The target was the DUF7662 domain-containing protein from Bacillus.

Target sequence: MNNINTENQYFSLQNFLGNWTEYSILLSFRQIEIIIGEALPEAAYKYQVWWVNSEISGSHASWWLDVGYEVTEVELGEFVNFRKI

Starting minibinder sequence: QRRRRRMTLELSQRLHDAAIRAIARIRAEGGAGLSDEEMVDALMAEFEDEIAEDLKEEARESLAVIVAAQ

Every structure and effect described here was computed from a model of the complex, not measured.

The first candidate carried the binder mutations Arg6Ile, Leu9Phe and Glu61Val. Arg6 had grazed target Lys46 and Leu76, and Glu61 had rested on target Tyr47. Leu9, in helix 1, had nestled among target Trp51, Val52, Val71 and Thr72, with a backbone hydrogen bond to target Gln48. The candidate was predicted to bind far more weakly, so the starting design remained the reference, the best so far. Phe9 reached target Val74 but lost the backbone bond, while Val61 still met Tyr47. New hydrogen bonds also formed to target Asn53 and Ser54, so the contacts did not readily explain the loss.

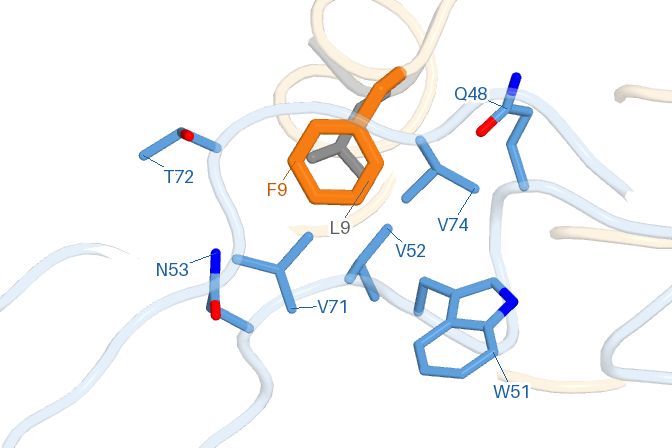
Leu9Phe is shown with the old side chain gray, the new one orange, and target residues including Trp51, Val52 and Val74 blue. Throughout, dashed lines are the polar contacts of just the one model drawn; the text counts only contacts that most of the models share.

Glu61Phe, Val65Pro and Ile66Lys changed helix 3, where Glu61 had touched target Tyr47, Ile66 target Val49, and Val65 both. Predicted binding was much weaker, and no reliable pose emerged. Proline probably disrupted the helix, and lysine may have suited the nonpolar Val49 poorly.

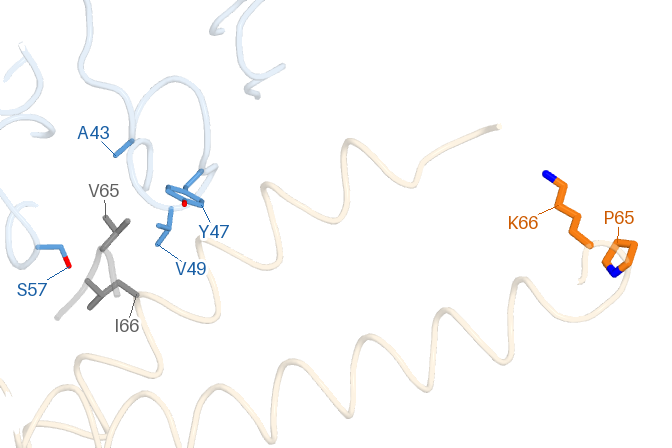
Val65Pro and Ile66Lys are overlaid on the reference pose near target Tyr47 and Val49.

Arg6Thr, Glu61Pro and Ile66Phe replaced the arginine skimming target Lys46 and Leu76 and the residues against target Tyr47 and Val49. This candidate was expected to bind far more weakly and could not be placed with confidence. A helical proline or crowding by phenylalanine could have been responsible.

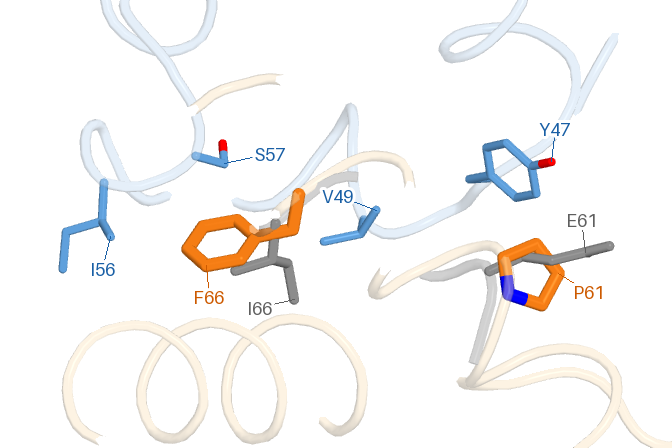
Ile66Phe and Glu61Pro appear with target Tyr47, Val49, Ile56 and Ser57.

Next came Thr8Asn, Ser12Ala and Ile66Val. Thr8 had brushed target Gln48, Ser12 had lain against target Gln48 and Val49, and Ile66 against Val49. The candidate was predicted to bind more tightly and became the reference. Asn8 and Ala12 kept the same partners, while Val66 only grazed target Val49 and Ser57. Alanine favors helices more than serine does and may have steadied helix 1, although its contribution was not isolated.

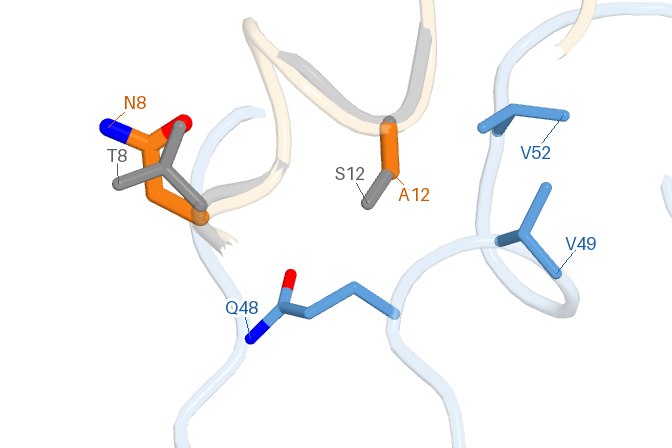
Ser12Ala and Thr8Asn are drawn beside target Gln48, Val49 and Val52.

Gln1Ser, Arg3Pro and Glu53Pro altered binder residues that had no lasting contact with the target. Predicted binding was essentially unchanged, and the reference was kept. The replacements also stayed clear of the interface, which perhaps explained why even a proline in helix 3 was tolerated.

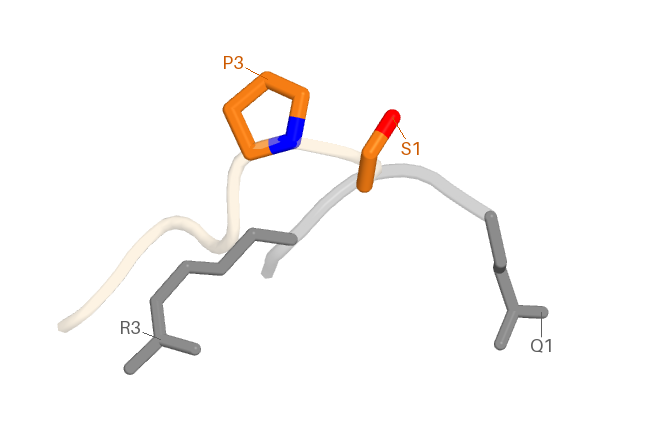
Gln1Ser and Arg3Pro are shown with the old binder overlaid on the new pose and no target residue nearby.

Arg6Glu, Ile20Thr and Ser62Arg followed. Arg6 had lightly touched target Lys46 and Leu76, Ile20 had leaned on target Ile56, and Ser62 on target Val49. Modelled binding weakened sharply, leaving no trustworthy pose. Threonine may have eroded a hydrophobic contact, and arginine may have been too long to fit beside Val49.

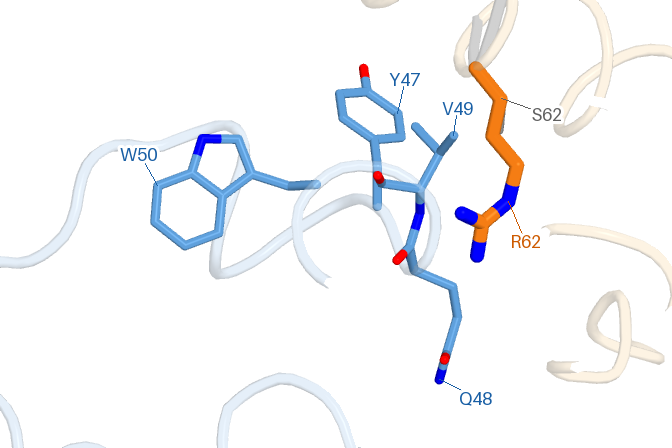
Ser62Arg is overlaid on the reference pose near target Tyr47, Val49 and Trp50.

Met7Leu and Asn8Thr changed two loop residues that skimmed target Gln48, while Glu61Met changed a partner of target Tyr47. The candidate was predicted to bind more weakly and was set aside. All three new residues kept the old contacts, which left the decline unexplained.

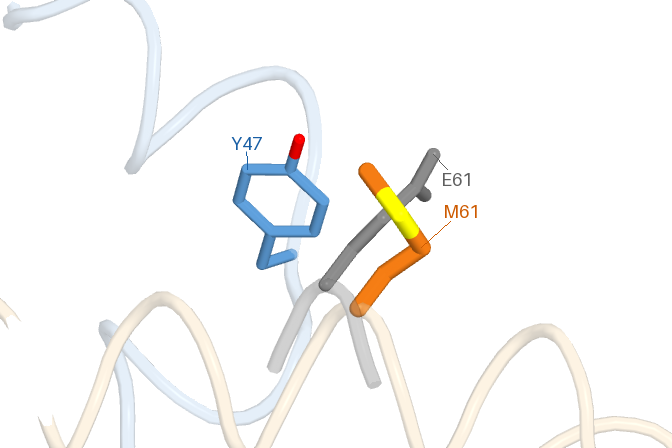
Glu61Met is drawn beside target Tyr47.

Another candidate combined Asn8Thr, next to target Gln48, with Leu9Met and Gln13Ser. Leu9 had occupied the patch around target Trp51, and Gln13 had touched target Val52 while hydrogen bonding to the backbone of target Asn53. Binding was computed to be far weaker. Met9 reached target Val74 but left Val71 and Thr72, and the hydrogen bonds to Gln48 and Asn53 disappeared. Serine was probably too short to stand in for glutamine.

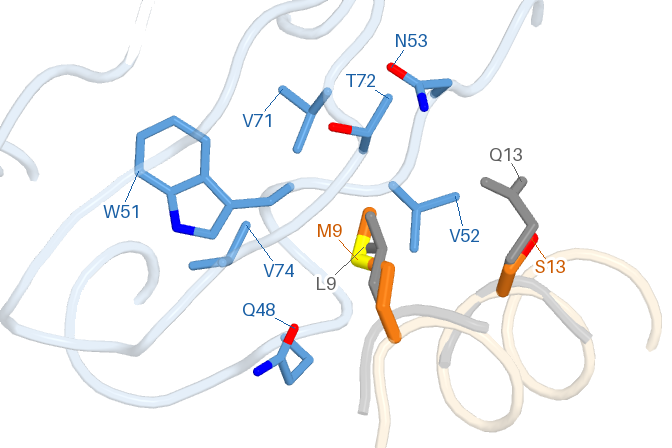
Leu9Met and Gln13Ser appear with target residues including Trp51, Asn53 and Val74.

Leu9Pro, Ala12Val and Ala69Met replaced residues lying, respectively, on the target's Trp51 patch, its Gln48 and Val49, and its Ser57. The prediction was for much weaker binding, with no dependable pose. Proline likely could not fill leucine's space, and both alanine sites may have lacked room for larger side chains.

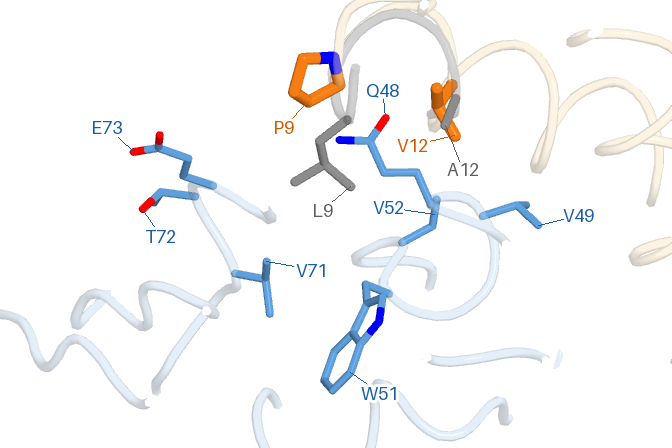
Leu9Pro and Ala12Val are shown near target Gln48, Val49, Trp51 and Val52.

Leu9Met, Gln13Leu and Glu61Asp altered the binder's contacts with the target's Trp51 patch, Asn53 backbone and Tyr47 ring. This candidate was predicted to bind far more weakly, and its placement was uncertain. A leucine side chain cannot supply glutamine's hydrogen bond, which may have contributed.

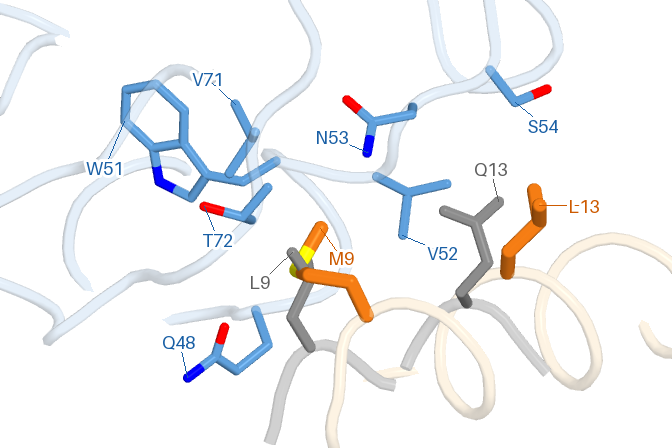
Leu9Met and Gln13Leu are drawn with target Trp51, Val52 and Asn53.

Ala12Pro, Val65Ala and Gln70Tyr came together. Ala12 had sat against target Gln48 and Val49, Val65 had bridged target Tyr47 and Val49, and Gln70 had brushed target Ile56 and Ser57. Expected binding fell steeply, and no convincing complex formed. Proline plausibly distorted helix 1, while alanine offered less hydrophobic surface on helix 3.

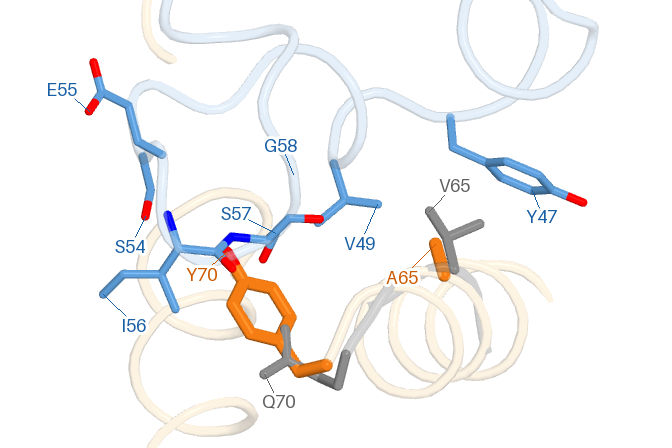
Gln70Tyr and Val65Ala are overlaid on the reference pose near target Tyr47, Val49, Ile56 and Ser57.

Glu10Arg, Ser62Asn and Val66Ile were tried next. Glu10 had lacked a steady partner, Ser62 had rested on target Val49, and Val66 had only skimmed target Val49 and Ser57. Predicted to bind more tightly, this candidate became the reference. Asn62 hydrogen bonded to the backbone of Val49, and the restored Ile66 settled against that same residue, while Arg10 stayed free. Binder Met7 gained a backbone hydrogen bond to target Gln48, and binder Gln70 bonded to target Ser57, although binder Ala12 lost touch with Val49. Helix 3's fuller engagement of Val49 probably helped, but no single mutation could be credited.

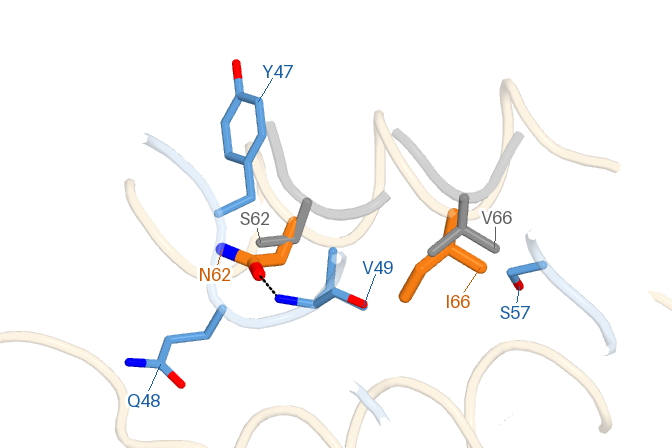
Ser62Asn and Val66Ile appear with target Tyr47, Gln48, Val49 and Ser57.

Leu9Lys, Gln13Asp and Ile66Lys replaced residues facing, in turn, the target's Trp51 patch, its Val52 and Asn53, and its Val49. Modelled binding was far weaker, without a reliable pose. The likely cost was stripping water from charged groups to set them against largely nonpolar surfaces.

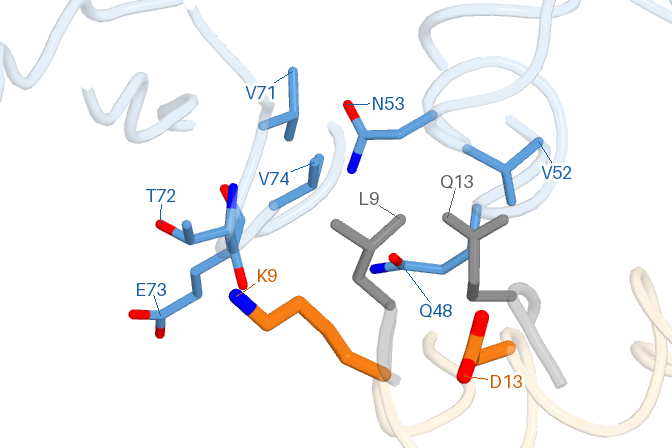
Leu9Lys and Gln13Asp are overlaid on the reference pose near target Val52, Asn53 and Val71.

Gln13Lys changed the partner of target Val52 and Asn53, while Glu61Phe and Val65Thr changed the pair covering target Tyr47. The candidate was expected to bind much more weakly, and its position was unresolved. Lysine may have mimicked glutamine's amide poorly, and threonine would have brought a hydroxyl into a hydrophobic contact.

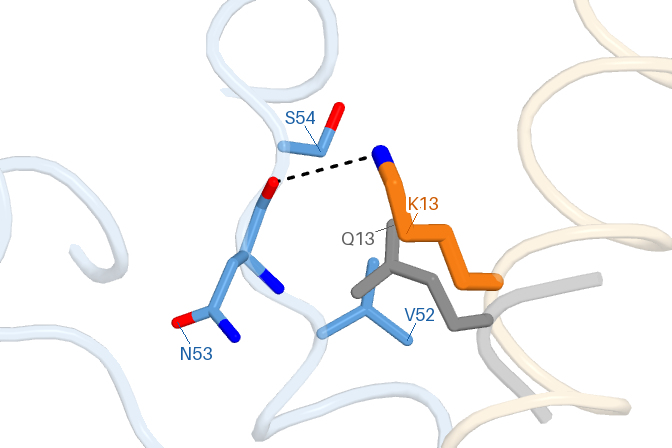
Gln13Lys is shown beside target Val52, Asn53 and Ser54.

Leu9Lys, Gln13Lys and Asn62Met exchanged the leucine on the target's Trp51 patch and the amides bonded to the backbone of target Asn53 and Val49. Far weaker binding was predicted, with no credible pose. Burying a charge while removing both amides was a plausible cause.

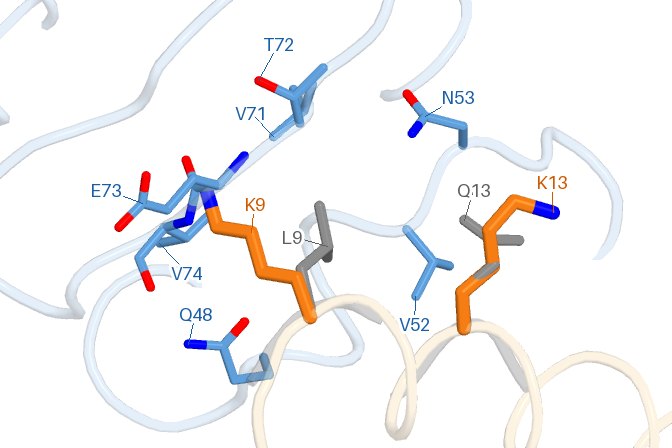
Leu9Lys and Gln13Lys are overlaid on the reference pose near target Val52, Asn53 and Thr72.

Arg6Trp, Asn8Ser and Val65Met made up another candidate. Arg6 had grazed target Lys46 and Leu76, Asn8 had brushed target Gln48, and Val65 had spanned target Tyr47 and Val49. Computed binding was much weaker. Trp6 found no steady partner, Ser8 still brushed Gln48, and Met65 additionally reached target Trp50, but binder Leu9 lost its backbone bond to Gln48. The longer methionine may have disturbed the fit despite touching more of the target.

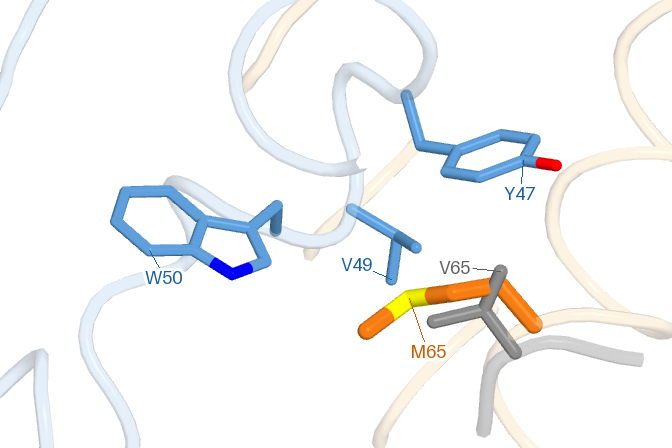
Val65Met is drawn with target Tyr47, Val49 and Trp50.

Arg6Ile, Asn8Ile and Leu9Phe altered the light contacts with target Lys46, Leu76 and Gln48, along with the leucine on the target's Trp51 patch. The candidate was predicted to bind about as tightly as the reference, which was retained. The pose shifted, with Ile6 meeting target Glu73, Ile8 skimming Gln48 and Phe9 extending to target Val74. Binder Arg2 and Arg5 formed salt bridges with Glu73, perhaps offsetting the loss of both backbone bonds to Gln48. Arg6Ile and Leu9Phe had fared much worse alongside Glu61Val, which cast suspicion on that mutation, although the surrounding sequence also differed.

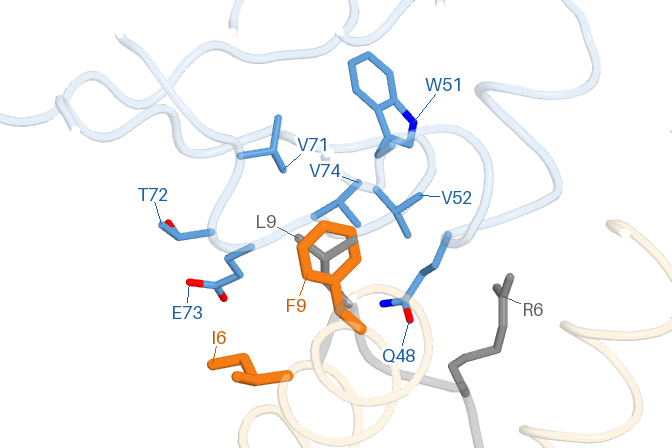
Leu9Phe and Arg6Ile appear with target residues including Trp51, Glu73 and Val74.

The best design overall carried Thr8Asn, Glu10Arg, Ser12Ala and Ser62Asn, with position 66 back at isoleucine. It had a confidently modelled interface and was predicted to bind far more tightly than the starting design.

Final sequence: QRRRRRMNLRLAQRLHDAAIRAIARIRAEGGAGLSDEEMVDALMAEFEDEIAEDLKEEARENLAVIVAAQ

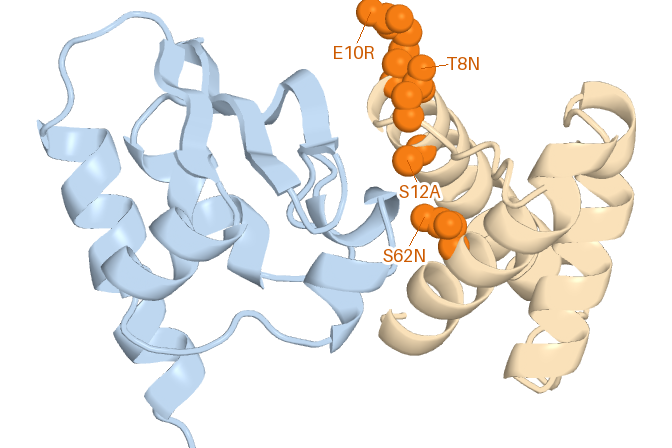
The whole final complex is shown with the target pale blue, the binder pale orange and the side chains that differ from the start as orange spheres.

The predictions favored a binder that covered two hydrophobic areas and hydrogen bonded to the target backbone beside them. On helix 1, Leu9 filled the patch of target Trp51, Val52, Val71 and Thr72, with phenylalanine tolerated in one setting. Binder Met7 and Leu9 made backbone bonds to target Gln48, against which the small Ala12 fitted. The amide of binder Gln13 reached the backbone of target Asn53, binder His16 touched target Val49 and Val52 and bonded to target Ser57, and binder Ile20 gave target Ile56 a nonpolar partner.

On helix 3, the favored arrangement set Glu61 and the compact Val65 against target Tyr47, with Val65 and Ile66 covering target Val49 and the short amide of Asn62 bonding to its backbone. Binder Ala69 and Gln70 finished the interface at target Ser57. Because mutations came in groups, the warnings remained inferences. The predictions disfavored candidates with prolines at helical contact positions, charges at binder positions 9, 13 or 66, long side chains at 62, or replacements for Gln13, Glu61 or Val65.